# Shaping a minibinder's interface with a bacterial exonuclease domain

The target was a bacterial 3'-5' exonuclease domain-containing protein.

Target sequence: MTNILHKGDLPEDLDLGPLVAIDCETMGLNFNRDRLCLVQLSSGNGVAHMVQIEVEQNSAPNLCKLLSNEEILKIFHFARFDIAALLNAFGVLTRSVYCTKIASKLVELILIGMV

Starting minibinder: GVSVDIDNKPGKTIITAKARMPKTKDSRKIGKRIAKRLKEFIKEYYKDDPDFDGIVEVDLYIDEYKDYVDFTWIATVFR

All structures, and all verdicts on whether binding rose, fell or held, were computed rather than measured.

## The binder's helix and the loop after it

Trial 1 made L38M in the binder's helix, and the variant ranked about level with the starting design for predicted binding. Neither could be placed reliably on the target, so there were no contacts to compare. The start remained the running best.

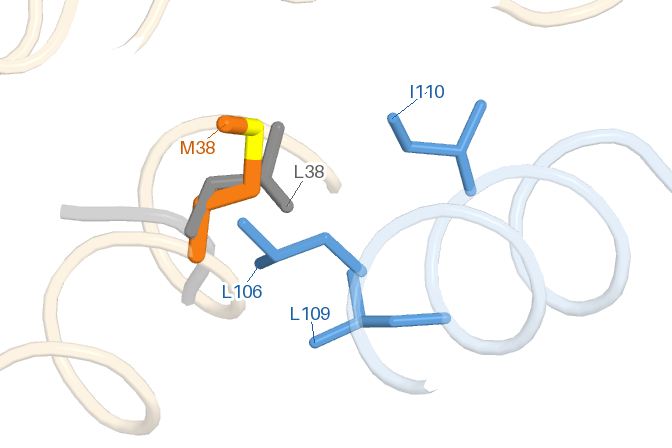
Binder substitution L38M, with the old side chain in gray, the new one in orange, and target residues L106, L109 and I110 in blue. In every panel, a dashed line is a polar contact in that particular model; the text counts only contacts that most of the models share.

For E44Y and D48E, in trial 2, predicted binding was steady. An aromatic ring replaced an acid on the helix and a loop acid grew longer, but the binder's placement stayed uncertain. Neither substitution was kept.

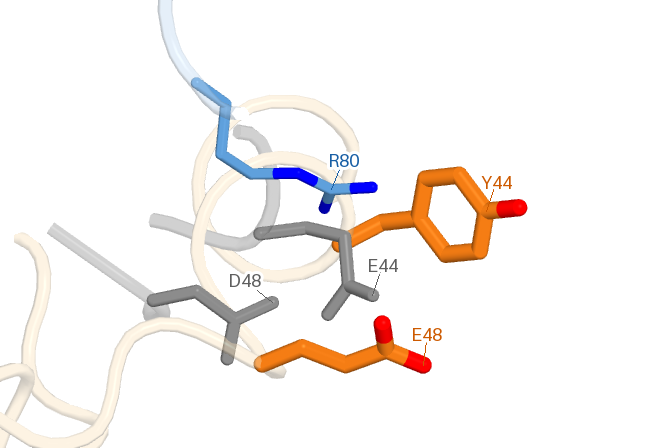
Binder substitutions E44Y and D48E, with target R80.

Trial 3's Y46F looked like a wash in the predictions. Removing the hydroxyl from this helix residue left the binding mode unresolved, and the running best stood.

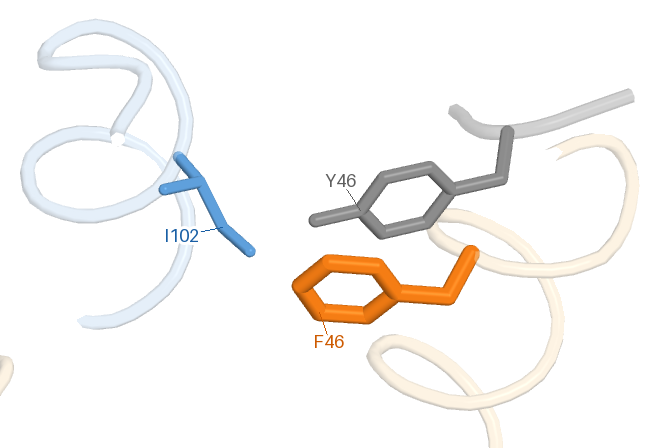
Binder substitution Y46F, with target I102.

Per the model, F41M and P50L in trial 4 probably left recognition of the target unchanged. The helix traded a ring for a flexible side chain and the loop lost a rigid proline, yet no dependable arrangement emerged. Both were set aside.

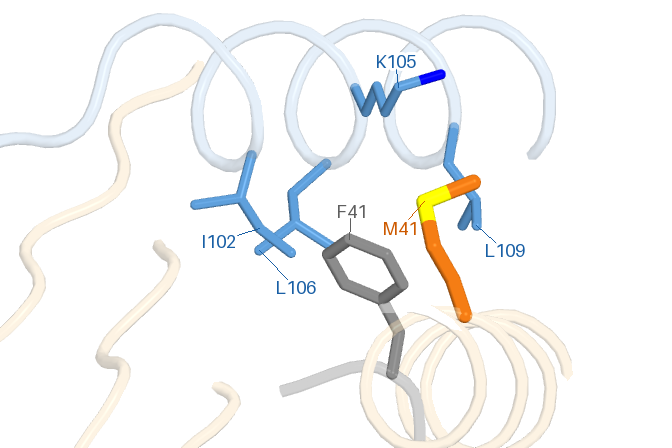
Binder substitution F41M, with target I102, K105, L106 and L109.

After Y45G, in trial 5, the binder was predicted to hold the target more loosely than the running best did. With neither design reliably placed, contacts could not explain the drop. Glycine removes a large side chain and tends to destabilize helices, and either effect may have mattered. Y45 stayed.

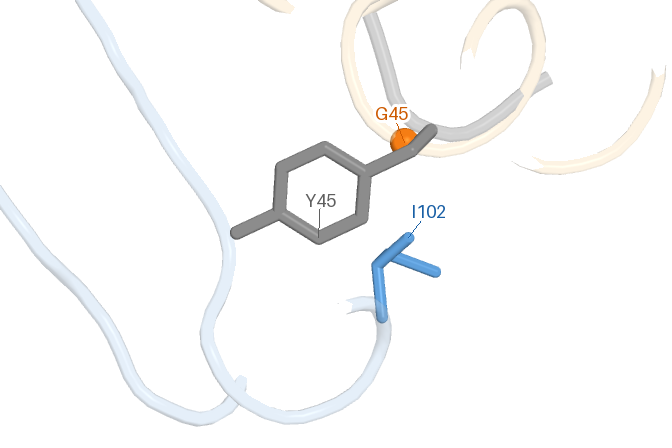
Y45G, with the old binder laid onto the new pose and target I102 drawn.

## The binder's strands and their surroundings

Trial 6 combined V4L and A75S, and the variant's predicted grip was far tighter than before. The binder now had a well-defined position. L4, in its first strand, nestled against target Y98, I102 and A103, while S75, in its fourth strand, made no consistent contact with the target.

Leucine reaches farther than valine and plausibly filled this hydrophobic patch better. The substitutions were not tested separately, however, so an indirect contribution from S75 remained possible. Both were carried into the new running best.

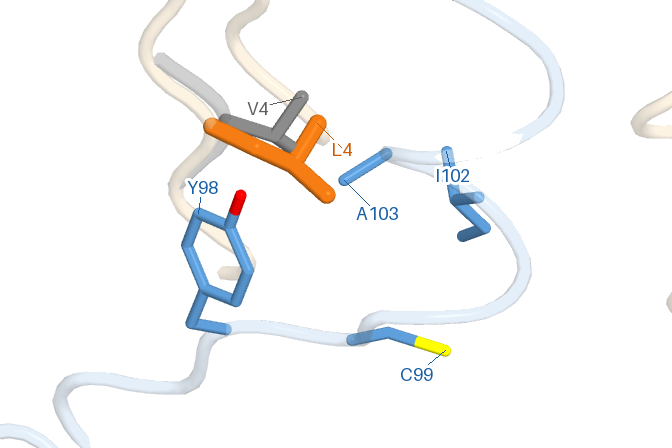
V4L, with the old binder laid onto the new pose beside target Y98, C99, I102 and A103.

Benchmarked against that running best, trial 7's I15T and D49Y variant ranked far lower for predicted binding. Binder I15, in the second strand, had grazed target I102, and binder D49, in the loop, had rested against target R80. Afterward the complex was no longer well defined.

Threonine may have disturbed the nonpolar packing beside the interface, while tyrosine removed a negative charge suited to the arginine. Either could have been responsible, and both were discarded.

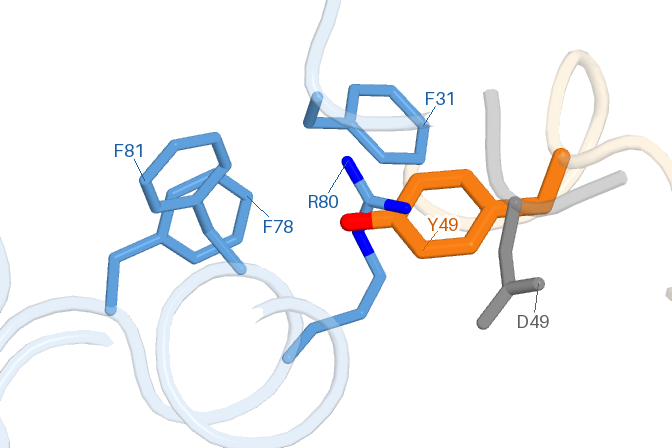
D49Y, with the variant laid onto the earlier design's pose beside target F31, F78, R80 and F81.

For the helix substitutions R37W and Y46D, in trial 8, computed binding was far lower. Binder R37 had leaned on target L109 and binder Y46 on target R80, whereas the variant found no reliable placement.

An aspartate near an arginine might seem attractive, but it cannot supply the broad surface of a tyrosine ring. The bulky tryptophan may also have fitted poorly where a flexible arginine had been. The running best was unchanged.

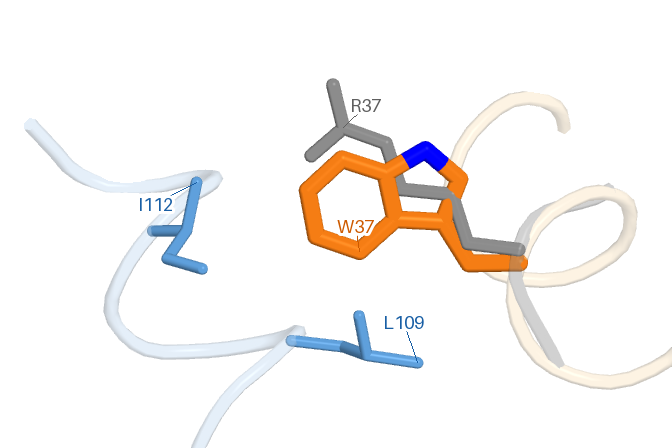
R37W, with the variant laid onto the earlier design's pose beside target L109 and I112.

Trial 9's L4Y and D5F, both in the first strand, looked like a large step backward in the predictions. Binder Y4 kept leucine's contacts with target Y98, I102 and A103, added C99 and L106, and hydrogen-bonded to the C99 backbone. Binder D5 had brushed target S96 and V97, but F5 had no steady partner. Elsewhere, binder V2 and W73 picked up target I110, and W73 lost L106.

These contacts did not readily explain the loss. Tyrosine may have been too large for the patch and shifted the binder, or phenylalanine may have left nonpolar surface exposed. Extra contacts did not guarantee a better design, and the pair was dropped.

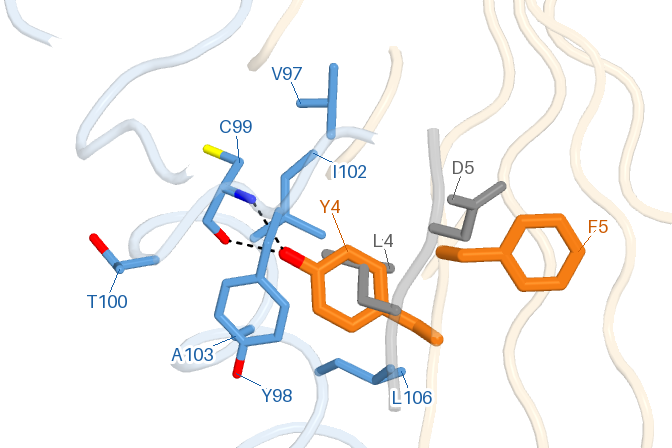
Binder substitutions L4Y and D5F, with target V97, Y98, C99, T100, I102, A103 and L106.

## Where the binder's helix meets the target

Per the model, D5H and L38D in trial 10 probably impaired recognition severely. Binder L38 had packed against target L109, and binder D5 had only skimmed target S96 and V97. The variant could not be positioned with confidence.

Pressing a charged aspartate against leucine would strip away its water without offering a polar partner. That made L38D the likelier cause, although the histidine could have contributed. Neither was retained.

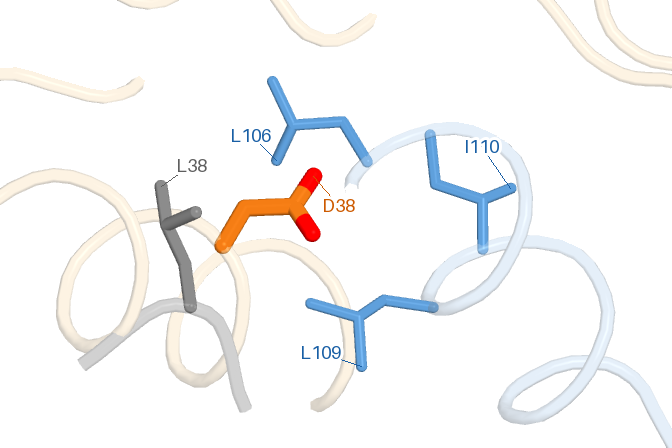
Binder substitution L38D, with target L106, L109 and I110.

After L38K and F41H, in trial 11, the binder was expected to hold on far more loosely than the running best. Binder L38 had met target L109, and binder F41, one helical turn away, had lain against target I102 and K105. No trustworthy binding mode survived, and the variant was rejected. Alongside trial 10, this suggested that the hydrophobic face of the helix tolerated charge of either sign poorly, though neither charge was tested alone.

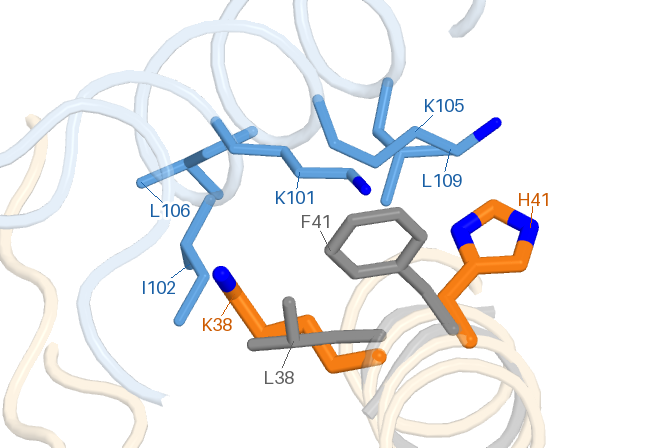
L38K and F41H, with the variant laid onto the earlier design's pose beside target K101, I102, K105, L106 and L109.

Trial 12 made L38F and F41Y, and the modelled grip was tighter than before. Where binder L38 had reached only target L109, F38 spanned I102, L106 and L109. Binder Y41 preserved the contacts with target I102 and K105. Farther away, binder D7 gained a salt bridge to target R95, and binder P10 met target L93. Binder K9 also came close to the like-charged R95, and binder Y45 lost contact with target K101.

The larger nonpolar ring at position 38 plausibly covered the target helix more fully, but the gain belonged to the pair. Both entered the running best.

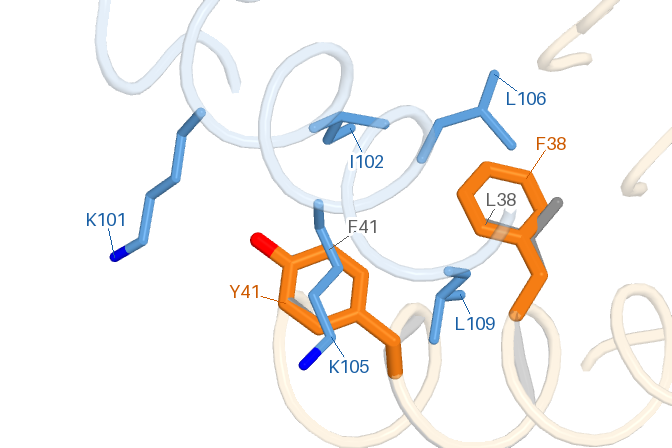
Binder substitutions L38F and F41Y, with target K101, I102, K105, L106 and L109.

Compared with this running best, trial 13's Y46E variant ranked far lower for predicted binding. Binder Y46 had rested on target R80, and with glutamate there the binder's placement became uncertain. This substitution came alone, so the loss could be assigned to position 46. Consistent with trial 8, the site appeared to need tyrosine's packing surface more than a complementary charge. Y46 was retained.

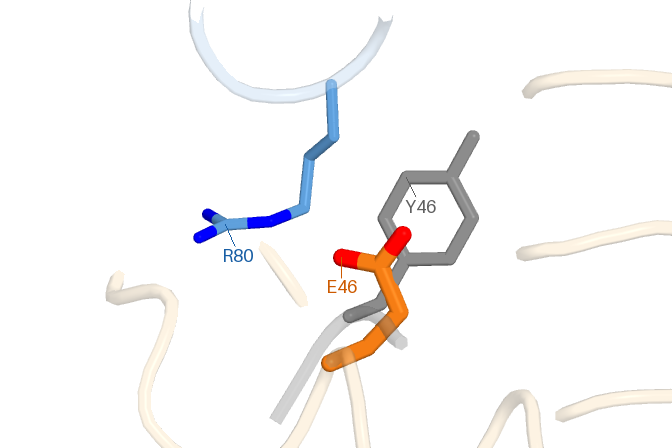
Y46E, with the variant laid onto the earlier design's pose beside target R80.

For R37L, in trial 14, predicted binding was lower. Leucine touched target L109 just as arginine had, but the surrounding contacts changed. Binder I30 and R33 gained packing against target M114 and G113, respectively. Meanwhile binder I34 lost target L109, binder F38 lost target I102, and binder W73 lost target L106.

The binder seemed to have exchanged central hydrophobic contacts for peripheral ones, which may explain why a greasier side chain did not help. R37 stayed.

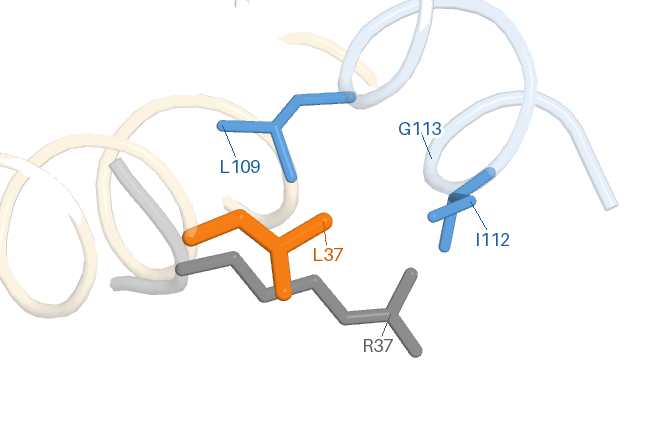
Binder substitution R37L, with target L109, I112 and G113.

## The first strand and the loop near target R80

Trial 15's N8D looked like an improvement in the predictions. Binder N8, in the first strand, had packed against target I83 and hydrogen-bonded to the backbone of target T94, whereas D8 only grazed I83. Elsewhere, binder D49 gained a salt bridge to target R80, and binder K9 no longer sat close to target R95.

The local contacts did not explain the gain. Better charge pairing across the interface may have outweighed the lost hydrogen bond. N8D joined the running best.

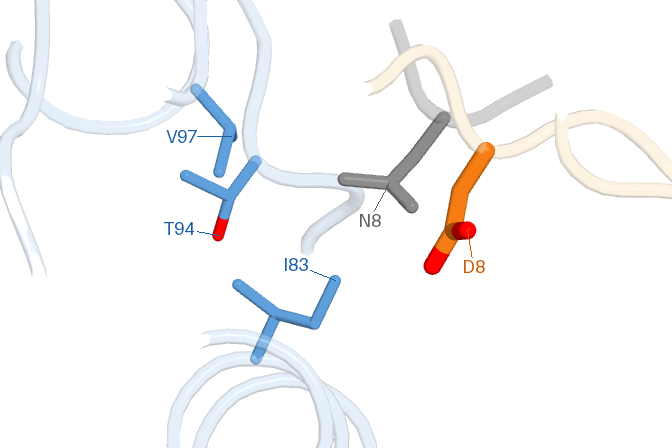
Binder substitution N8D, with target I83, T94 and V97.

Per the model, D5H and D48W in trial 16 probably impaired recognition. Binder D5 had lightly touched target S96 and V97, and H5 now packed against S96 and hydrogen-bonded to it. In the loop, binder D48 had just reached target R80, while W48 lay against F31, F78, R80 and F81. Binder I42, however, lost target I102.

As in trial 14, gains at the edge may have cost packing at the center. Removing two acids near a target surface bearing arginines could also have mattered. Neither substitution was kept.

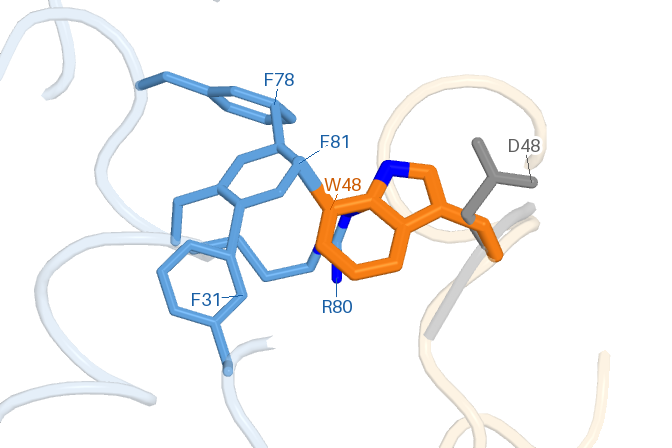
Binder substitution D48W, with target F31, F78, R80 and F81.

## The whole interface

The best design overall came from trial 15 and carried V4L, N8D, L38F, F41Y and A75S. It ranked far above the start for predicted binding, and its interface was modelled with confidence.

Final sequence: GVSLDIDDKPGKTIITAKARMPKTKDSRKIGKRIAKRFKEYIKEYYKDDPDFDGIVEVDLYIDEYKDYVDFTWISTVFR

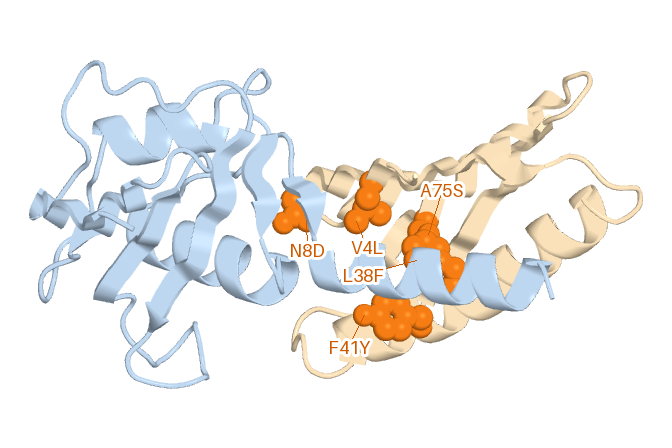
The final complex, with the target in pale blue, the binder in pale orange, and side chains that differ from the start as orange spheres.

The predictions favored hydrophobic coverage of the target helix around I102, L106 and L109. Binder L4, F38 and Y41 supplied it, supported by V2, I34, I42 and W73. The preferred combination had a medium aliphatic side chain at position 4 and aromatic rings at 38 and 41, with arginine favored over leucine at 37.

Around target R80, the predictions favored keeping the binder's tyrosines at 45 and 46 and the salt-bridging acid at 49. Along the first strand, binder I6 made a backbone hydrogen bond with target V97, binder D7 paired with target R95, and aspartate was preferred to asparagine at position 8.

They argued against glycine at binder position 45 and an acid at 46. Paired substitutions also cast doubt on charge at 38, tyrosine at 4 and replacing D5. Overall, the favored designs preserved central packing and complemented the target's arginines, while those that gained outlying contacts but lost central ones were predicted to bind less well.